User: The target is a bacterial phage-related protein with this sequence: MKRLPARFFRSANNVEPVKEWLKTLDREDCRIIGSDIKDVEFSFPIGLPLCRALSGYKDLWEIRSKITGGKIARVIFYISNGEMILLHGFIKKSQKTPKKEIDLAVKRQKEHQKYD
The starting design is a 93-residue minibinder: GLVDVSKFSKEELVKFNVKLYEEVKKLISISDLYLLALESGNPGNVTIANILMLIEKAGDKEQAVEDYLKDFEEEDFKMLRGYLQDFQKEYLN

Predicted complex (target, then binder):
């Protein structure tokens, strides 16, 4: 039985950004990320380095997947009513600022909370 | 007593976790610690229990921790230091 079932955030335009992002990835990368999300679903709470609370952000977490090419994929989620709501996915690049990505996840978190 | 780990380097964290393992195993089996960590709902407790389980099965305990920490980012080290500080206060004091 899943300890923390995952759900895709759905925007007002009926788009699921994390689902669409996963479709853009190489097949093996998508498989790795999907497997890591499944591990969190079945074993939450899950510790470092796979899953981390985002310091300074209420109820925000990230899953960090080691994907092909030495890259790190990140999926930001929050917990709502016993479910992991997948808000935003991205691949870390050496010069990319994480605040921009966190801000997008926070925007989606607020949008999702309006319909609770 | 309680050890202040808030400023520990990676190398100091490696040695500290091996020492922590030796002290904790005198008090509780590591498998039981892991079950308690899961029931607590605290990812810090789960992180520490995972490290101690890794140490328990390792041939070279320090190397096993080094390998585990090699993918840690600076924020992960900051969180681990906090987790270790909280763990000592809760379980070793």
């Amino acid at each position: 039985m899943k300890r923390l079932p995952a759900r895709f955030f759905r925007s007002a335009n009926n788009v699921e950004p994390v689902k669409e992002w996963l479709k853009t990835l190489d097949r093996e990368d998508c498989r790795i990320i999907g497997s890591d999300i499944k591990d969190v679903e079945f074993s939450f709470p899950i510790g470092l380095p796979l899953c981390r609370a985002l310091s300074g952000y209420k109820d925000l977490w990230e899953i960090r997947s080691k994907i092909t090419g030495g890259k790190i994929a990140r999926v930001i989620f929050y917990i709502s009513n016993g479910e992991m709501i997948l808000l935003h996915g991205f691949i870390k690049k050496s010069q990319k600022t994480p605040k921009k990505e966190i801000d997008l996840a926070v925007k989606r978190q607020k949008e999702h909370q309006k319909y609770d | 007593g309680l050890v202040d780990v808030s400023k520990f380097s990676k190398e100091e964290l490696v040695k500290f976790n091996v020492k922590l393992y030796e002290e904790v195993k005198k008090l509780i089996s590591i498998s039981d610690l892991y079950l308690l960590a899961l029931e607590s709902g605290n990812p810090g407790n789960v992180t520490i229990a995972n490290i101690l389980m890794l140490i328990e099965k390792a041939g070279d305990k320090e190397q096993a921790v080094e390998d585990y920490l090699k993918d840690f980012e600076e924020e992960d080290f900051k969180m681990l230091r906090g987790y270790l500080q909280d763990f000592q206060k809760e379980y070793l004091n």
What is the site like?

Reply: The target offers a largely nonpolar loop, F44 through P49, beside strands bearing W61 and the basic residues R52, R64, K66 and R74. Every structure and outcome here is computed, with effects judged at the predicted interface rather than measured.

User: Say whether L38K hurts or helps binding to the target.

Reply: It is predicted to help, and becomes the baseline. In the binder's second helix, L38 only grazes target R3, S43 and P45. Lysine hydrogen-bonds to the backbone of target S43 and P45, which probably outweighs having a positive charge near target R3.

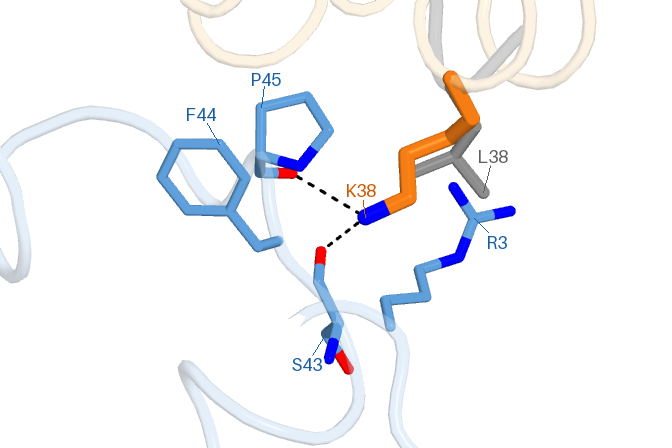
L38K beside target R3, S43, F44 and P45, with the old side chain gray, the new one orange and target residues blue. The close-ups each come from a single predicted structure, whose polar contacts are dashed; the discussion ignores those that don't recur across predictions.

User: Could L69M cost the binder some of its grip?

Reply: Yes, the predicted grip loosens, so the baseline stays. Neither residue at this fourth-helix position keeps steady contact with the target, and the contacts leave the loss unexplained.

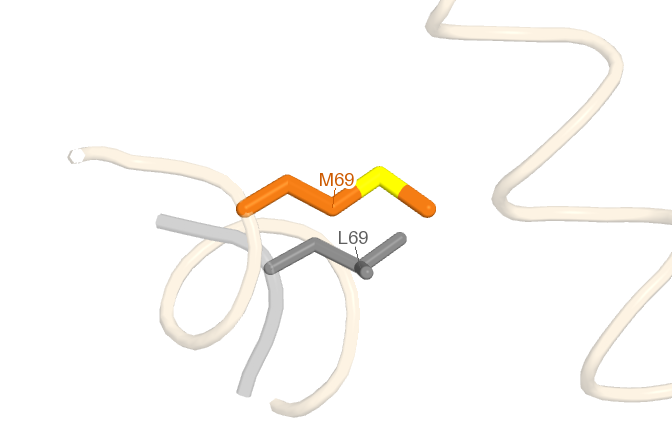
L69M, with no target residue near enough to draw.

User: Is the variant with V14T, M53L and L54S worse at binding than the baseline?

Reply: No, it is predicted to be better, and all three carry forward. These positions in the first and third helices make no lasting target contact before or after. Binder K38 is no longer close to target R3, perhaps easing repulsion, but no single substitution can take the credit.

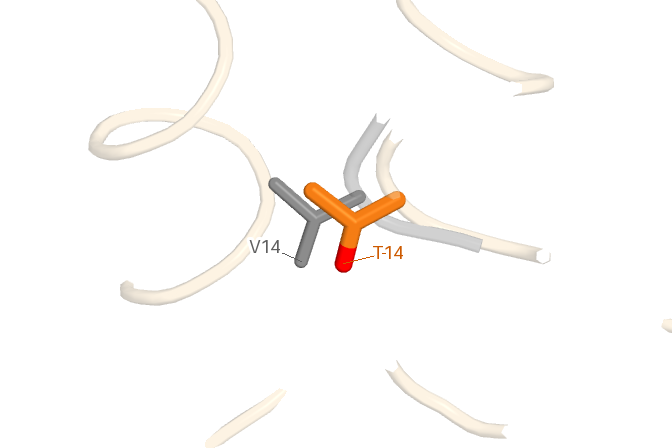
V14T, with no target residue in range.

User: Does E73Y hurt or help?

Reply: It hurts badly in the prediction and is dropped. From a binder loop, E73 forms salt bridges with target R52, R64 and R74 and lies against R64 and Q95. With tyrosine, no reliable bound arrangement emerges, probably because a neutral ring cannot balance those clustered positive charges.

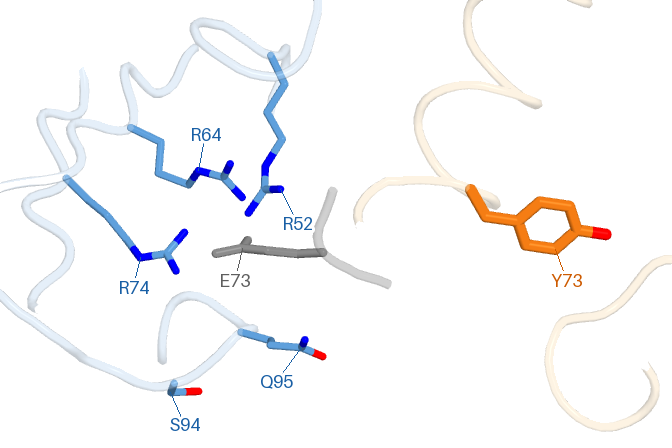
E73Y laid onto the earlier design's pose, near target R52, R64, R74 and Q95.

User: Could G41D with T47M weaken the hold?

Reply: Yes, the modelled hold is far weaker, with no dependable placement, so neither is kept. Binder G41, in a loop, just brushes target P45, while T47 in the third helix rests on target L48 and hydrogen-bonds to its backbone. Methionine lacks threonine's hydroxyl, and aspartate may strain the loop; either could be responsible.

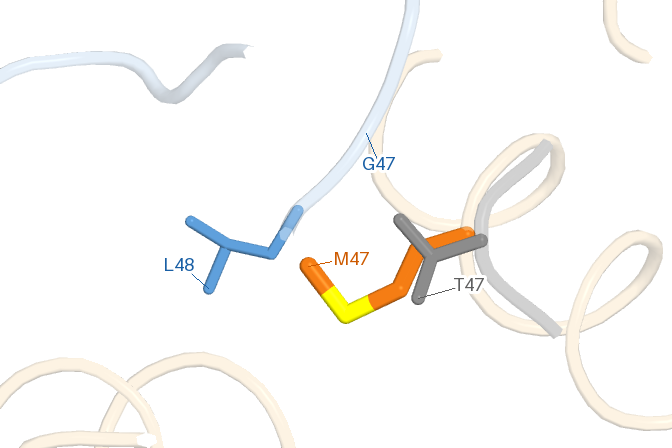
T47M beside target G47 and L48.

User: Is the K38Y, P43L and E74S variant a poorer binder?

Reply: Yes, it is predicted to be far poorer, and the baseline stands. Binder K38 normally bonds to the target backbone, P43 in the third helix sits against target P45 and W61, and E74 in the fifth barely reaches target Q95. The variant's position on the target is too uncertain to separate these changes.

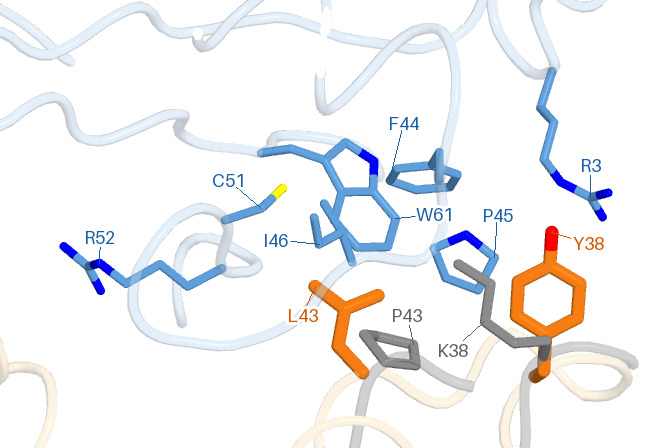
P43L and K38Y near target R3, F44, P45 and W61.

User: Say whether E73R helps or hurts.

Reply: It hurts predicted binding severely and is set aside. Arginine still touches target Q95, but replaces the salt bridges with a like charge near target R64. Binder V46 and T47 also lose packing on the target loop, and D71 loses its backbone hydrogen bond to target R64. Together with E73Y, this suggests the position needs negative charge.

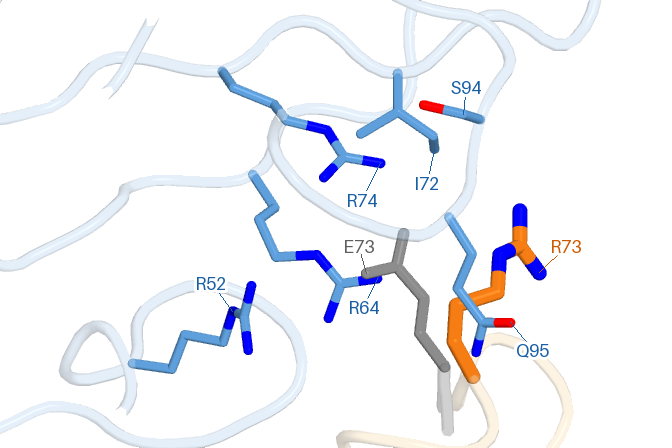
E73R among target R52, R64, R74 and Q95.

User: Could D71F and F72R loosen the grip?

Reply: Yes, the computed grip loosens greatly, and both are discarded. In the baseline's loop, D71 forms a salt bridge with target K66, and F72 covers target L48 and P49. The variant has no convincing bound pose, plausibly because it puts a ring beside a charge and a charge beside a nonpolar patch.

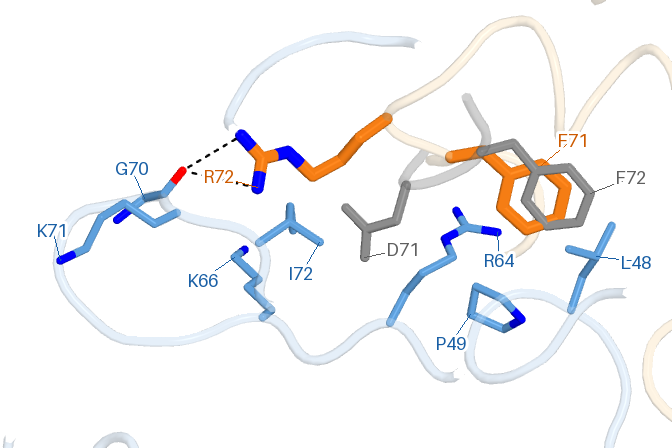
D71F and F72R near target L48, P49, R64 and K66.

User: Is Y83H worse than the baseline?

Reply: No, it is predicted to be about equivalent, and the baseline keeps tyrosine. Y83, in the binder's fifth helix, leans on target L48, whereas the smaller histidine hardly reaches it. That contact seems to contribute little.

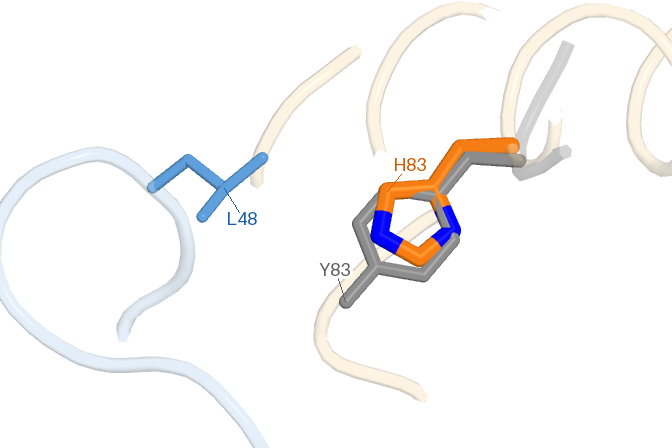
Y83H beside target L48.

User: Do L36K and S40A together hurt or help?

Reply: They are predicted to help, and both join the baseline. Neither second-helix position holds a target contact, before or after. Binder K38 again lies near target R3, which hardly explains a gain and casts doubt on that repulsion mattering much.

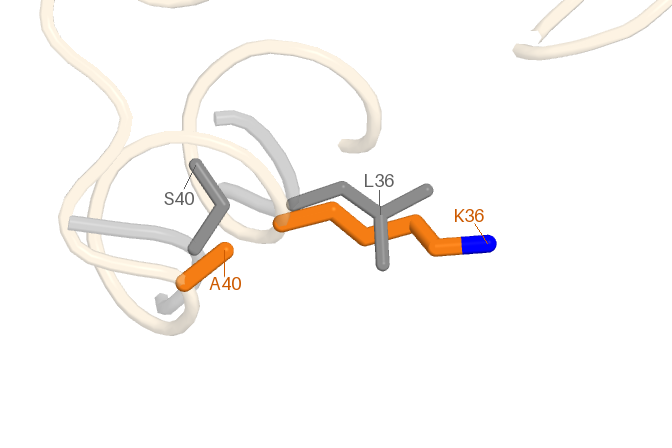
L36K and S40A, with no target residue close enough to show.

User: Could K38N, E74I and Y83M cost some grip?

Reply: Yes, a great deal in the prediction, so none is retained. They replace the binder residues that bond to the backbone of target S43 and P45, skim target Q95 and rest on target L48. No trustworthy complex results. Asparagine may be too short to stand in for lysine, though its effect is not isolated.

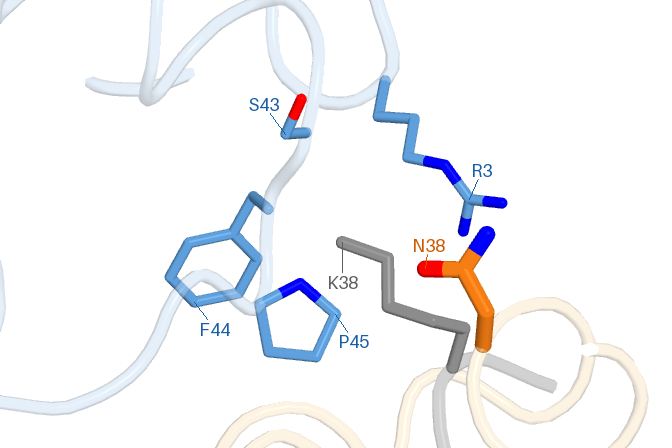
K38N laid onto the earlier design's pose, near target R3, S43, F44 and P45.

User: Does the E75L variant bind less well?

Reply: Yes, its predicted binding is worse, and glutamate stays. Both side chains lie against target R52 from the binder's fifth helix, and binder E74 even gains a backbone hydrogen bond to target Q95. Glutamate probably suits these positive surroundings better, even without a steady salt bridge.

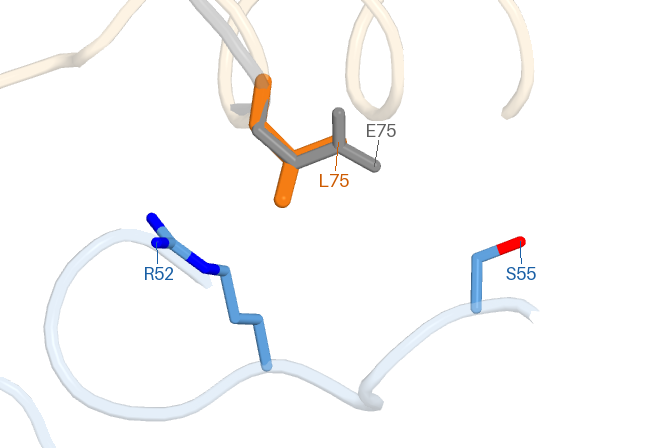
E75L beside target R52 and S55.

User: Say whether D71S with D76Q hurts or helps.

Reply: The pair hurts predicted binding heavily and is not adopted. Binder S71 keeps the backbone hydrogen bond to target R64 but loses target K66. In the fifth helix, Q76 trades aspartate's salt bridges with target R52 and R64 for added packing and a hydrogen bond to the backbone of target P49. Binder E75 replaces E73 in pairing with target R52, and binder P43 and V46 slip off target P45. The new contacts apparently cannot compensate for the lost charges.

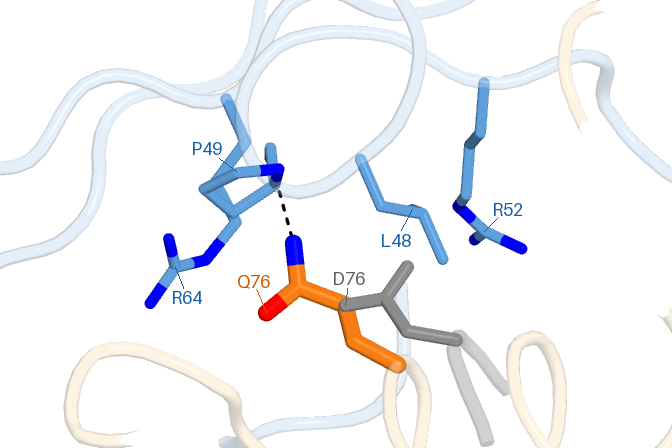
D76Q near target L48, P49, R52 and R64.

User: Could Y68G and E75R weaken the grip?

Reply: Yes, it is expected to weaken sharply, leaving the baseline unchanged. Binder Y68, in the fourth helix, hydrogen-bonds to the backbone of target L48, and E75 lies on target R52. The variant finds no reliable placement. Glycine removes the bonding side chain and arginine may repel target R52, so both are suspects.

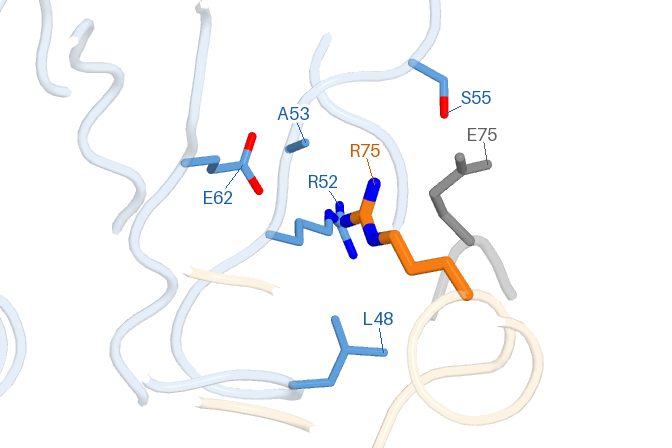
E75R laid onto the earlier design's pose, near target R52, A53, S55 and E62.

User: Is the P43Y variant worse at binding?

Reply: No, it is predicted to be better, and becomes the baseline. Proline touches target P45 and W61. Tyrosine keeps those, spreads onto target F44, G47, L48 and C51, and hydrogen-bonds to the backbone of G47 and C51. Binder N50 also gains a hydrogen bond to the backbone of target I46, and binder M79 reaches target A53. A ring with a polar tip seems to suit this nonpolar recess edged with backbone. Leucine appeared here only alongside other substitutions, so the two cannot be compared directly.

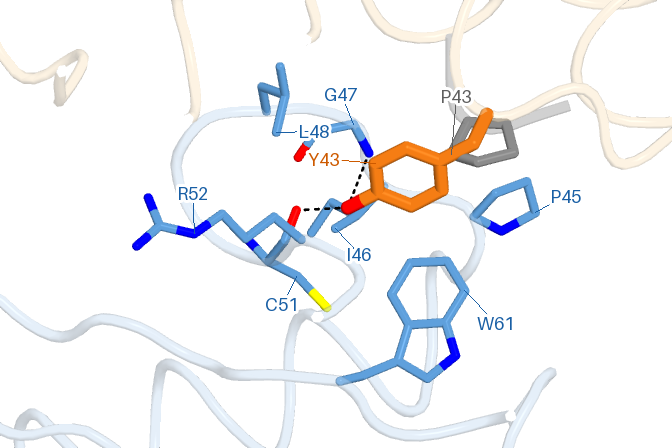
P43Y among target P45, G47, L48, C51 and W61.

User: Do K38F, V46Y and E73N hurt or help?

Reply: They hurt greatly in the prediction and are not kept. They replace binder K38 at the target backbone, third-helix V46 on target P45, and E73 among the target arginines. No credible pose remains. Losing E73's charge fits the earlier results there, but the other substitutions may contribute.

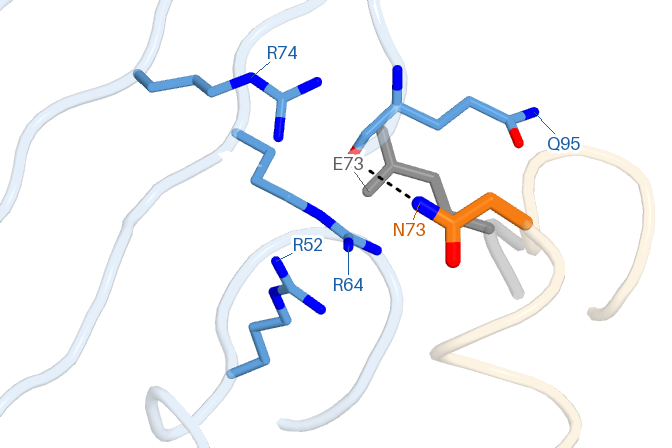
E73N near target R52, R64, R74 and Q95.

User: Which design comes out best?

Reply: The one carrying V14T, L36K, L38K, S40A, P43Y, M53L and L54S: GLVDVSKFSKEELTKFNVKLYEEVKKLISISDLYLKAKEAGNYGNVTIANILLSIEKAGDKEQAVEDYLKDFEEEDFKMLRGYLQDFQKEYLN
It is predicted to bind far better than the starting design, with a confidently modelled interface.

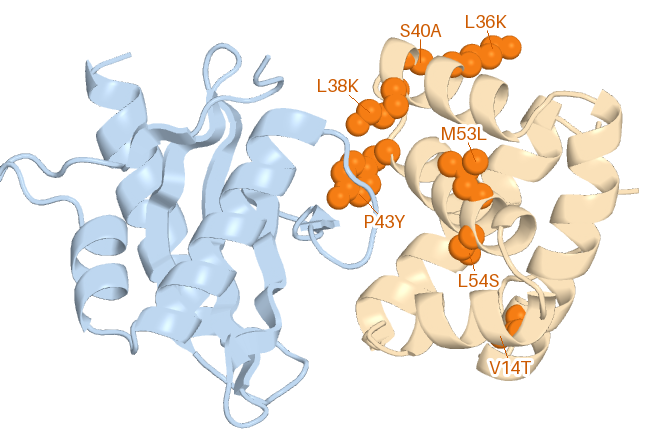
The final complex, target pale blue and binder pale orange, with side chains that differ from the start as orange spheres.

User: What does this target want from a binder?

Reply: The predictions favor acids facing its basic strands: most clearly binder E73 at target R52, R64 and R74, supported by D71 at target K66, and E75 and D76 at target R52.

Along the target's nonpolar loop, they favor packing combined with hydrogen bonds to the backbone. Lysine at binder position 38 and tyrosine at 43 each bring a predicted gain alone. Binder T47, N50 and Y68 add backbone bonds, and V46, F72 and M79 supply nonpolar cover, though none is tested singly. Binder position 83 tolerates histidine.

The predictions argue against neutralizing or reversing the acids, and suggest caution about charge over target L48 and P49 or removing side chains that bond to the loop's backbone.